# A nanobody against a Microbacterium UPF0225 protein

The target was the UPF0225 protein SAMN05880545_1605 from Microbacterium. Its site combined an acidic loop with aromatic and aliphatic side chains on neighbouring strands and a helix. All structures and binding effects here were computed, and would need confirming by experiment.

Target sequence: MSFGAAAARSGPRDDSACPCGSGASFGGCCGPLLRGAAAPTAERLMRSRYTAFAVGDAAYLSATWHPRTRPDDLELDPALTWTGLEIVATEAGGADEASGVVEFRAHWREGGTRGRLHERSRFARVRGRWHYLDGETS

Starting nanobody: EVQLVESGGGLVQPGGSLRLSCAASGFTFRRYWMSWVRQAPGKGLEWIGRINSNGNAEYNPSLKSLVTISRDNSKNTLYLQMNSLRAEDTATYYCARELQYFDEIAYWGQGTTVTVSS

Predicted complex (target, then binder):
Amino acid sequence: MSFGAAAARSGPRDDSACPCGSGASFGGCCGPLLRGAAAPTAERLMRSRYTAFAVGDAAYLSATWHPRTRPDDLELDPALTWTGLEIVATEAGGADEASGVVEFRAHWREGGTRGRLHERSRFARVRGRWHYLDGETS
Amino acid sequence: EVQLVESGGGLVQPGGSLRLSCAASGFTFRRYWMSWVRQAPGKGLEWIGRINSNGNAEYNPSLKSLVTISRDNSKNTLYLQMNSLRAEDTATYYCARELQYFDEIAYWGQGTTVTVSS
């Protein structure tokens, strides 16, 4: 019988590769953003949201969703494993800009089935911080 | 492992009604948003609607008056009720499991064909 405290906060270790595939460590990439630091660009926010999907951080996803488009009852799919991210292009979304677009491909797996998502995601600042607005898939 | 198998298609007269079923297996059905999509001969895919895990449905506005989506979680079955059918509703109808929050289909059924003809 285990008497340990719930470890619901378990995520990647800071010295592990960041799930977003940037080539940096988690602690040097998405980790600080998931812990509350502001994303400097739309792309960095998008990468952090991908990492949140991959590690199951629904609270981060809700907090970084634009209020106009935020779903009421966010439930992540526990059977889905996100296995890679490729940034295809960005349009605006820089540190001094108010909106931006990030086009990406994300890869997933469920059991023996693999899939791929291709989306152009729009981002906007709300009170100075980047938020996900909506996306168009193809 | 995920399987979606539609049934209930066939020939129906204009003005008639038809109920399609989709038997789901290989996943925990009640947890997933499910959708119906159709493809008329020679046309692109047309989204009909979806139903969330709580049983609340959302519809393509152009089809809203003609269709009702429901689910029975105890039978792992998705339903599409269609009424007042017209020749333009002739299509292959697909059951689908969504990749939630991305407006994307993760899994497709094989399809069932509905023909509306005199």

Numbering runs sequentially along each chain, without an antibody scheme. Each candidate was made from the baseline, the best design up to that point.

## CDR3 and the edges of the site

The first candidate carried R97->Y, Y101->N and E104->I, which on this prediction would make binding far weaker. In the baseline, R97 formed salt bridges with target D77 and E110, Y101 lay against target W65, P71 and L74, and E104 touched target L117. The candidate could not be placed reliably. Lost charge pairing and ring packing were both plausible causes.

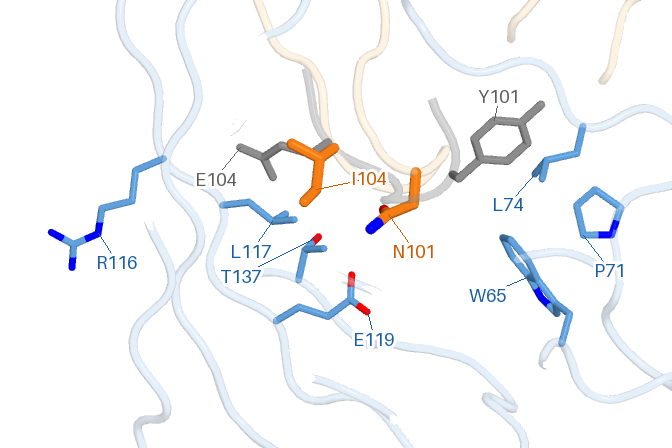
Y101->N and E104->I overlaid on the earlier pose near target W65, L74 and L117, with old side chains gray, new ones orange and target residues blue. Each close-up shows one of several predicted models, with close polar atoms joined by dashes; the text follows the consensus of the predictions, so the two can differ.

For R31->K with E104->R, the computed consequence was improved binding. In CDR1, position 31 traded contact with target P78 for a salt bridge to E75. R104 kept target L117, reached T137 and hydrogen-bonded to the S138 backbone. Binder Q100 also engaged the target loop from E75 to D77, while Y101 lost its bond to the target D73 backbone. Neither edit could be credited alone, and both entered the baseline.

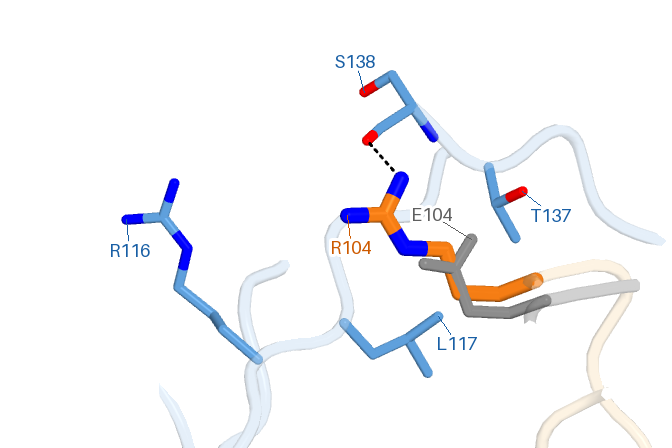
E104->R beside target L117, T137 and S138.

As I read the prediction, K31->L, N52->S and R104->E were together a gain for binding. L31 gave up the salt bridge but rested against target E75 and D77. The restored E104 hydrogen-bonded to target T137 in place of arginine's bond to S138. Position 52, in CDR2, had no lasting contact either way. All three were carried forward, suggesting that position 31 did not need a positive charge.

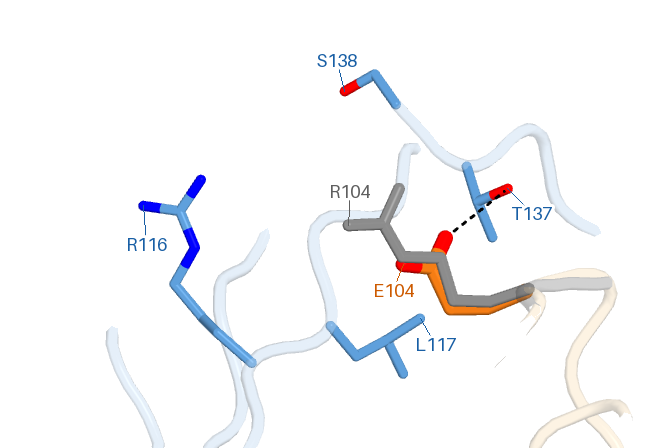
R104->E beside target L117, T137 and S138.

## CDR1, the acidic loop and the aromatic surface

Given F27->Y, Y32->F and F102->R, the nanobody was expected to bind far worse. F27 had only grazed target E110, but Y32 had hydrogen-bonded to target D77, and phenylalanine lacks its hydroxyl. F102 had nestled against target F53, W82, L117 and E119, a mostly nonpolar patch that probably suited a ring better than a charge. No dependable pose emerged.

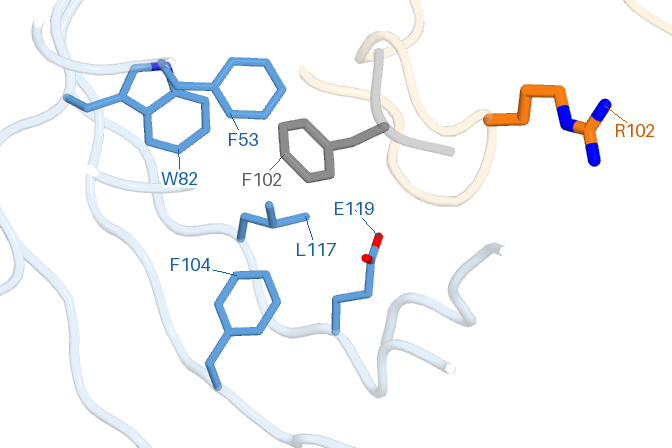
F102->R overlaid on the earlier pose near target F53, W82 and L117.

F27->R with L31->K, compared with the baseline, was predicted to reduce affinity sharply. R27 found no steady partner, while K31 paired with target E75 and touched P78. Binder R30 lost its own salt bridge to E75, and binder Y32 switched from target D77 to E110. New bonds from R97 to target D77 and from the F102 backbone to target T137 apparently did not compensate for this rearrangement.

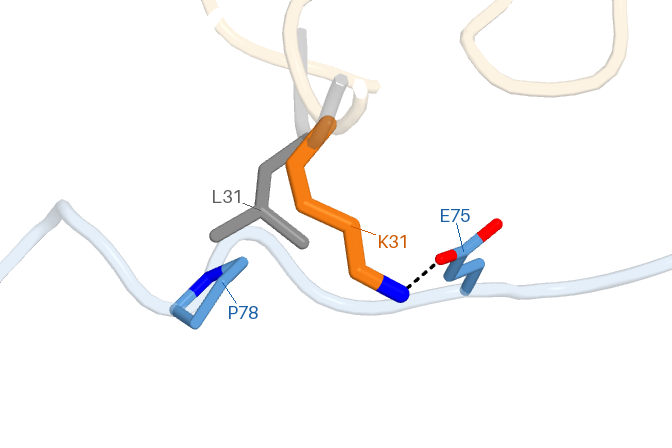
L31->K near target E75 and P78, with the old binder overlaid on the new pose.

Next, Y32->R, Y101->K and Y107->H were examined. Modelled binding was greatly diminished. Y32 had bonded to target D77, Y101 had covered target F53, W65, P71, L74 and L76, and Y107 had leaned on target W108 and T113 while bonding to E110. No credible placement was found. Positive charge near an acidic loop seemingly could not replace the tyrosines' fit.

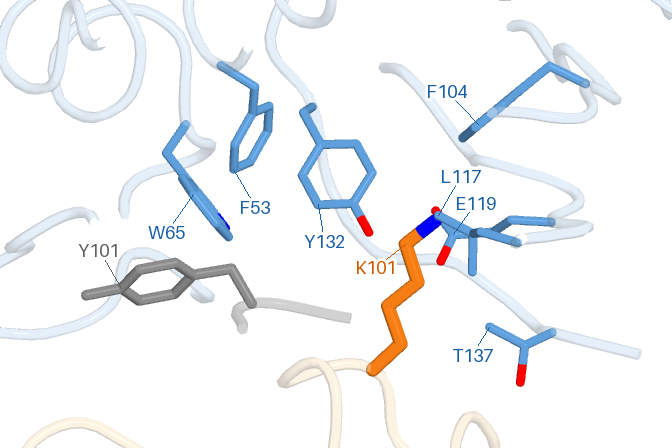
Y101->K overlaid on the earlier pose, with target F53, W65 and L117.

On this prediction, R30->K with R97->P would make binding far weaker. The arginines had formed salt bridges with target E75 and E110, respectively. Lysine retained the charge, whereas proline removed it and may have distorted the base of CDR3. Proline was therefore the likelier cause, though the pose was too uncertain to tell.

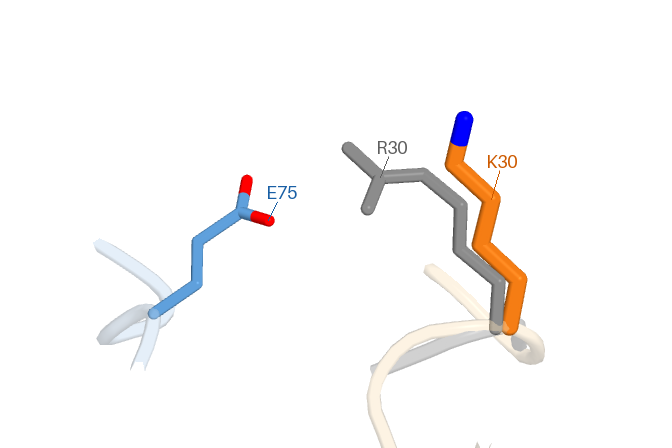
R30->K overlaid on the earlier pose beside target E75.

## CDR3 against the strands

For S53->T with D103->P, the computed result was better binding. Position 53 made no steady contact before or after. D103 had hydrogen-bonded through its backbone to target T137, and P103 packed against that residue instead. Proline may have stiffened CDR3 in a useful shape, although an indirect effect of T53 remained possible. Both edits joined the baseline.

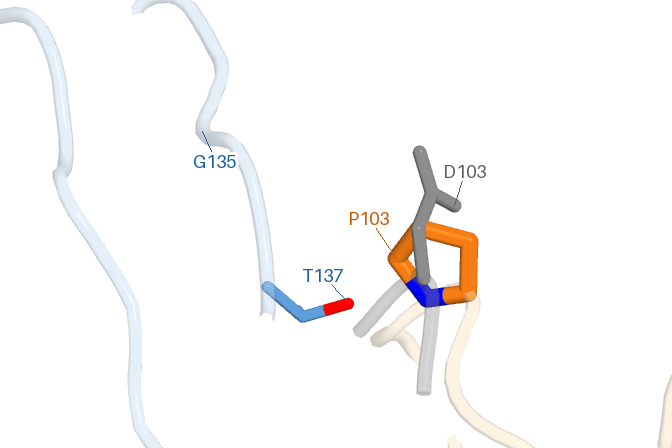
D103->P beside target G135 and T137.

I read R30->S, P103->A and A106->L as a large predicted loss for binding. Serine could not keep the salt bridge to target E75, alanine removed the ring that had met target T137, and leucine may have been too bulky where A106 sat against target W108. Without a trustworthy pose, these remained conjectures.

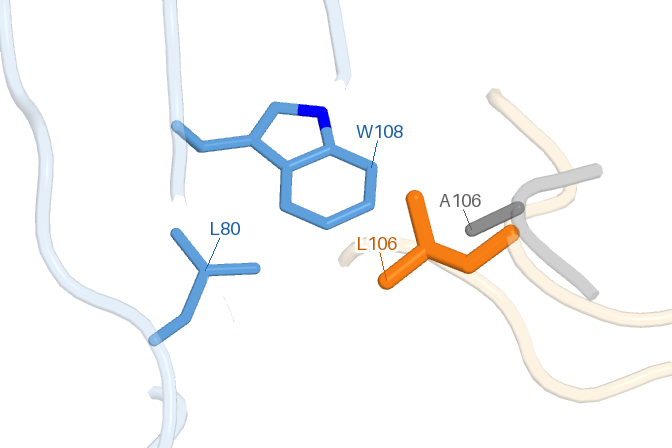
A106->L beside target L80 and W108.

Given L99->D and Y101->W, the binder was expected to bind much less well. L99 had sat among target L80, W82, W108 and L117, where burying a carboxylate would be costly. Tryptophan kept position 101 aromatic but might have crowded the space by target F53 and W65. The complex could not be modelled with confidence.

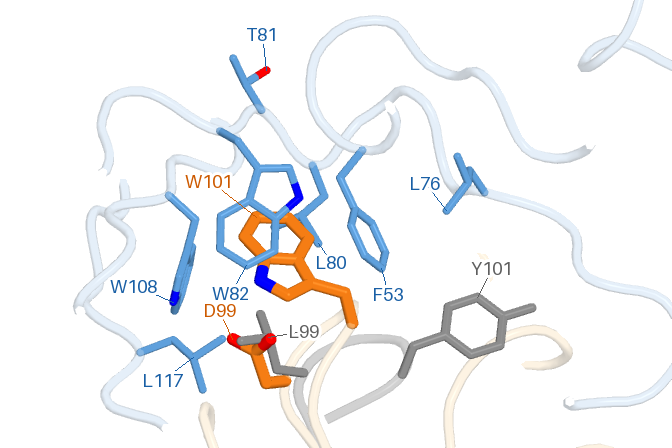
L99->D and Y101->W overlaid on the earlier pose near target F53, L80, W82 and W108.

## Position 31 and CDR2

L31->R, S52->N and N54->G, compared with the baseline, were predicted to reduce affinity. R31 made a salt bridge to target E75 but lost leucine's contact with D77. Neither CDR2 position engaged the target steadily, before or after.

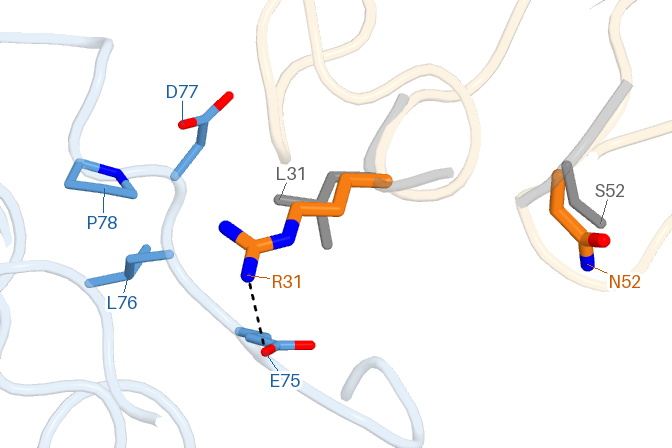
L31->R and S52->N, with target E75 through P78.

L31->R was then examined with T53->S. Computed binding was diminished. R31 paired with target E75 and D77, Q100 added packing against target D77, and E104 gained a hydrogen bond to target T137. Position 53 still lacked a partner. These contacts did not explain the decline. The recurring arginine was suspect, perhaps because exposed salt bridges often barely repay the cost of shedding water.

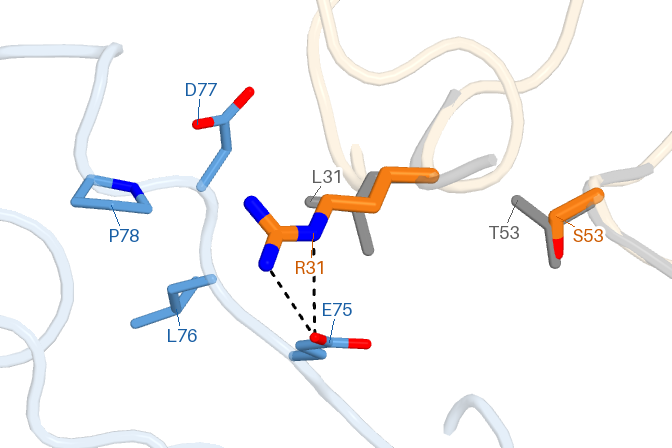
L31->R and T53->S, with target E75 through P78.

## The nonpolar patch and its rim

On this prediction, L99->Y with Y101->I would make binding far weaker. Tyrosine may have overfilled leucine's place by target W82 and W108, while isoleucine lacked the flat ring that had spanned target F53, W65 and L74. No reliable arrangement appeared, suggesting that shape mattered as well as hydrophobicity.

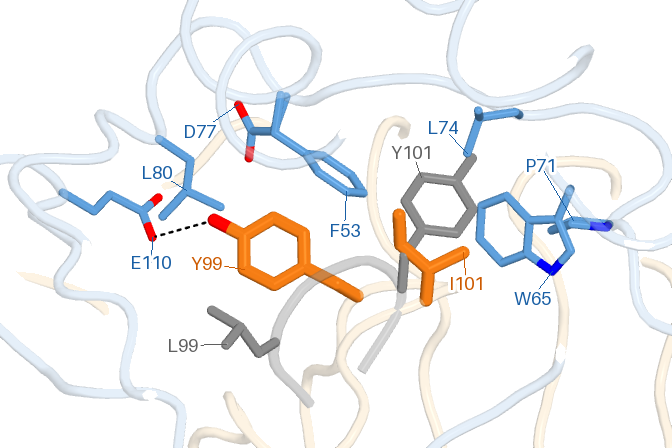
L99->Y and Y101->I, with target F53, W65, L74 and L80.

For E104->S with Y107->L, the modelled consequence was worse binding. E104 had packed against target T137, whereas S104 only brushed it and L117. L107 kept none of tyrosine's steady contacts with target W108, E110 and T113, including the E110 hydrogen bond. Both shorter side chains apparently lacked the reach.

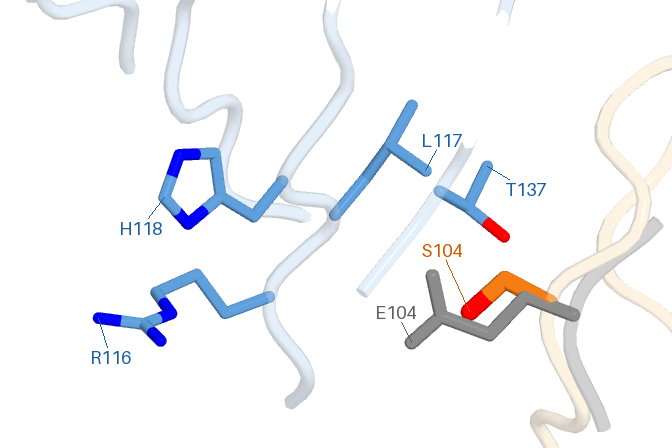
E104->S beside target L117 and T137.

As I saw it, Y32->P, L99->E and E104->V were a heavy predicted loss for binding. Proline removed the side chain that had held target D77, glutamate brought charge to the position facing target L80 and W82, and valine shortened the side chain beside target T137. The binder's position was unresolved, so the new contacts were unknown.

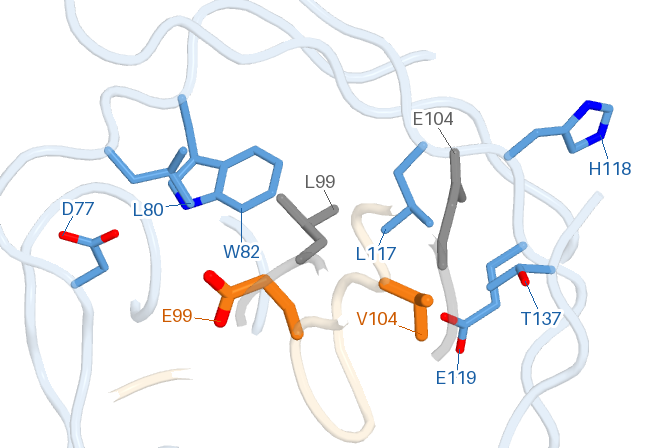
L99->E and E104->V, with target L80, W82, L117 and T137.

## What the target wants from a binder

The best design came from the S53->T and D103->P candidate. It differed from the start by R31->L, N52->S, S53->T and D103->P, had a confidently modelled interface, and was predicted to bind far better.

Final nanobody: EVQLVESGGGLVQPGGSLRLSCAASGFTFRLYWMSWVRQAPGKGLEWIGRISTNGNAEYNPSLKSLVTISRDNSKNTLYLQMNSLRAEDTATYYCARELQYFPEIAYWGQGTTVTVSS

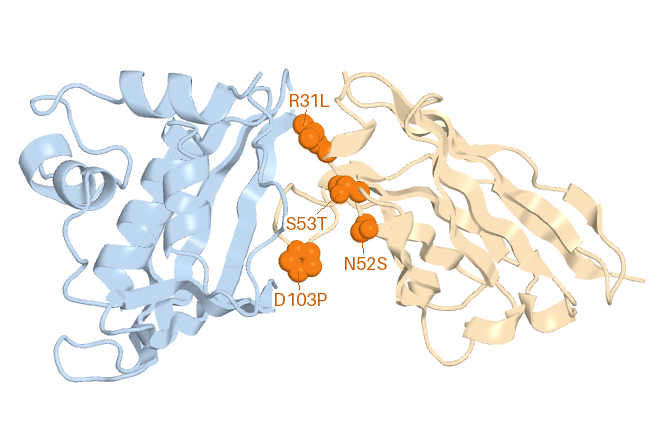
The final complex, with the target pale blue, the binder pale orange and side chains that differ from the start as orange spheres.

The predictions favored a closely fitted CDR3: leucine at 99 against target L80, W82, W108 and L117, tyrosine at 101 by target F53, W65 and L74, and phenylalanine at 102 by target F53 and W82. Around these sat proline at 103 against target T137, a small alanine at 106 against target W108, and R97 and Y107 bonding to target E110. Position 104 accommodated a long side chain of either charge.

Along the target's E75 to D77 loop, they favored binder R30 for charge pairing, L31 for packing, and Y32 and Q100 for hydrogen bonds.

They disfavored charge at 99, 101 or 102, loss of the contacting tyrosines, proline at 32 or 97, and replacing L31 with a basic residue. Because edits always came in groups, each single-position preference remained an inference.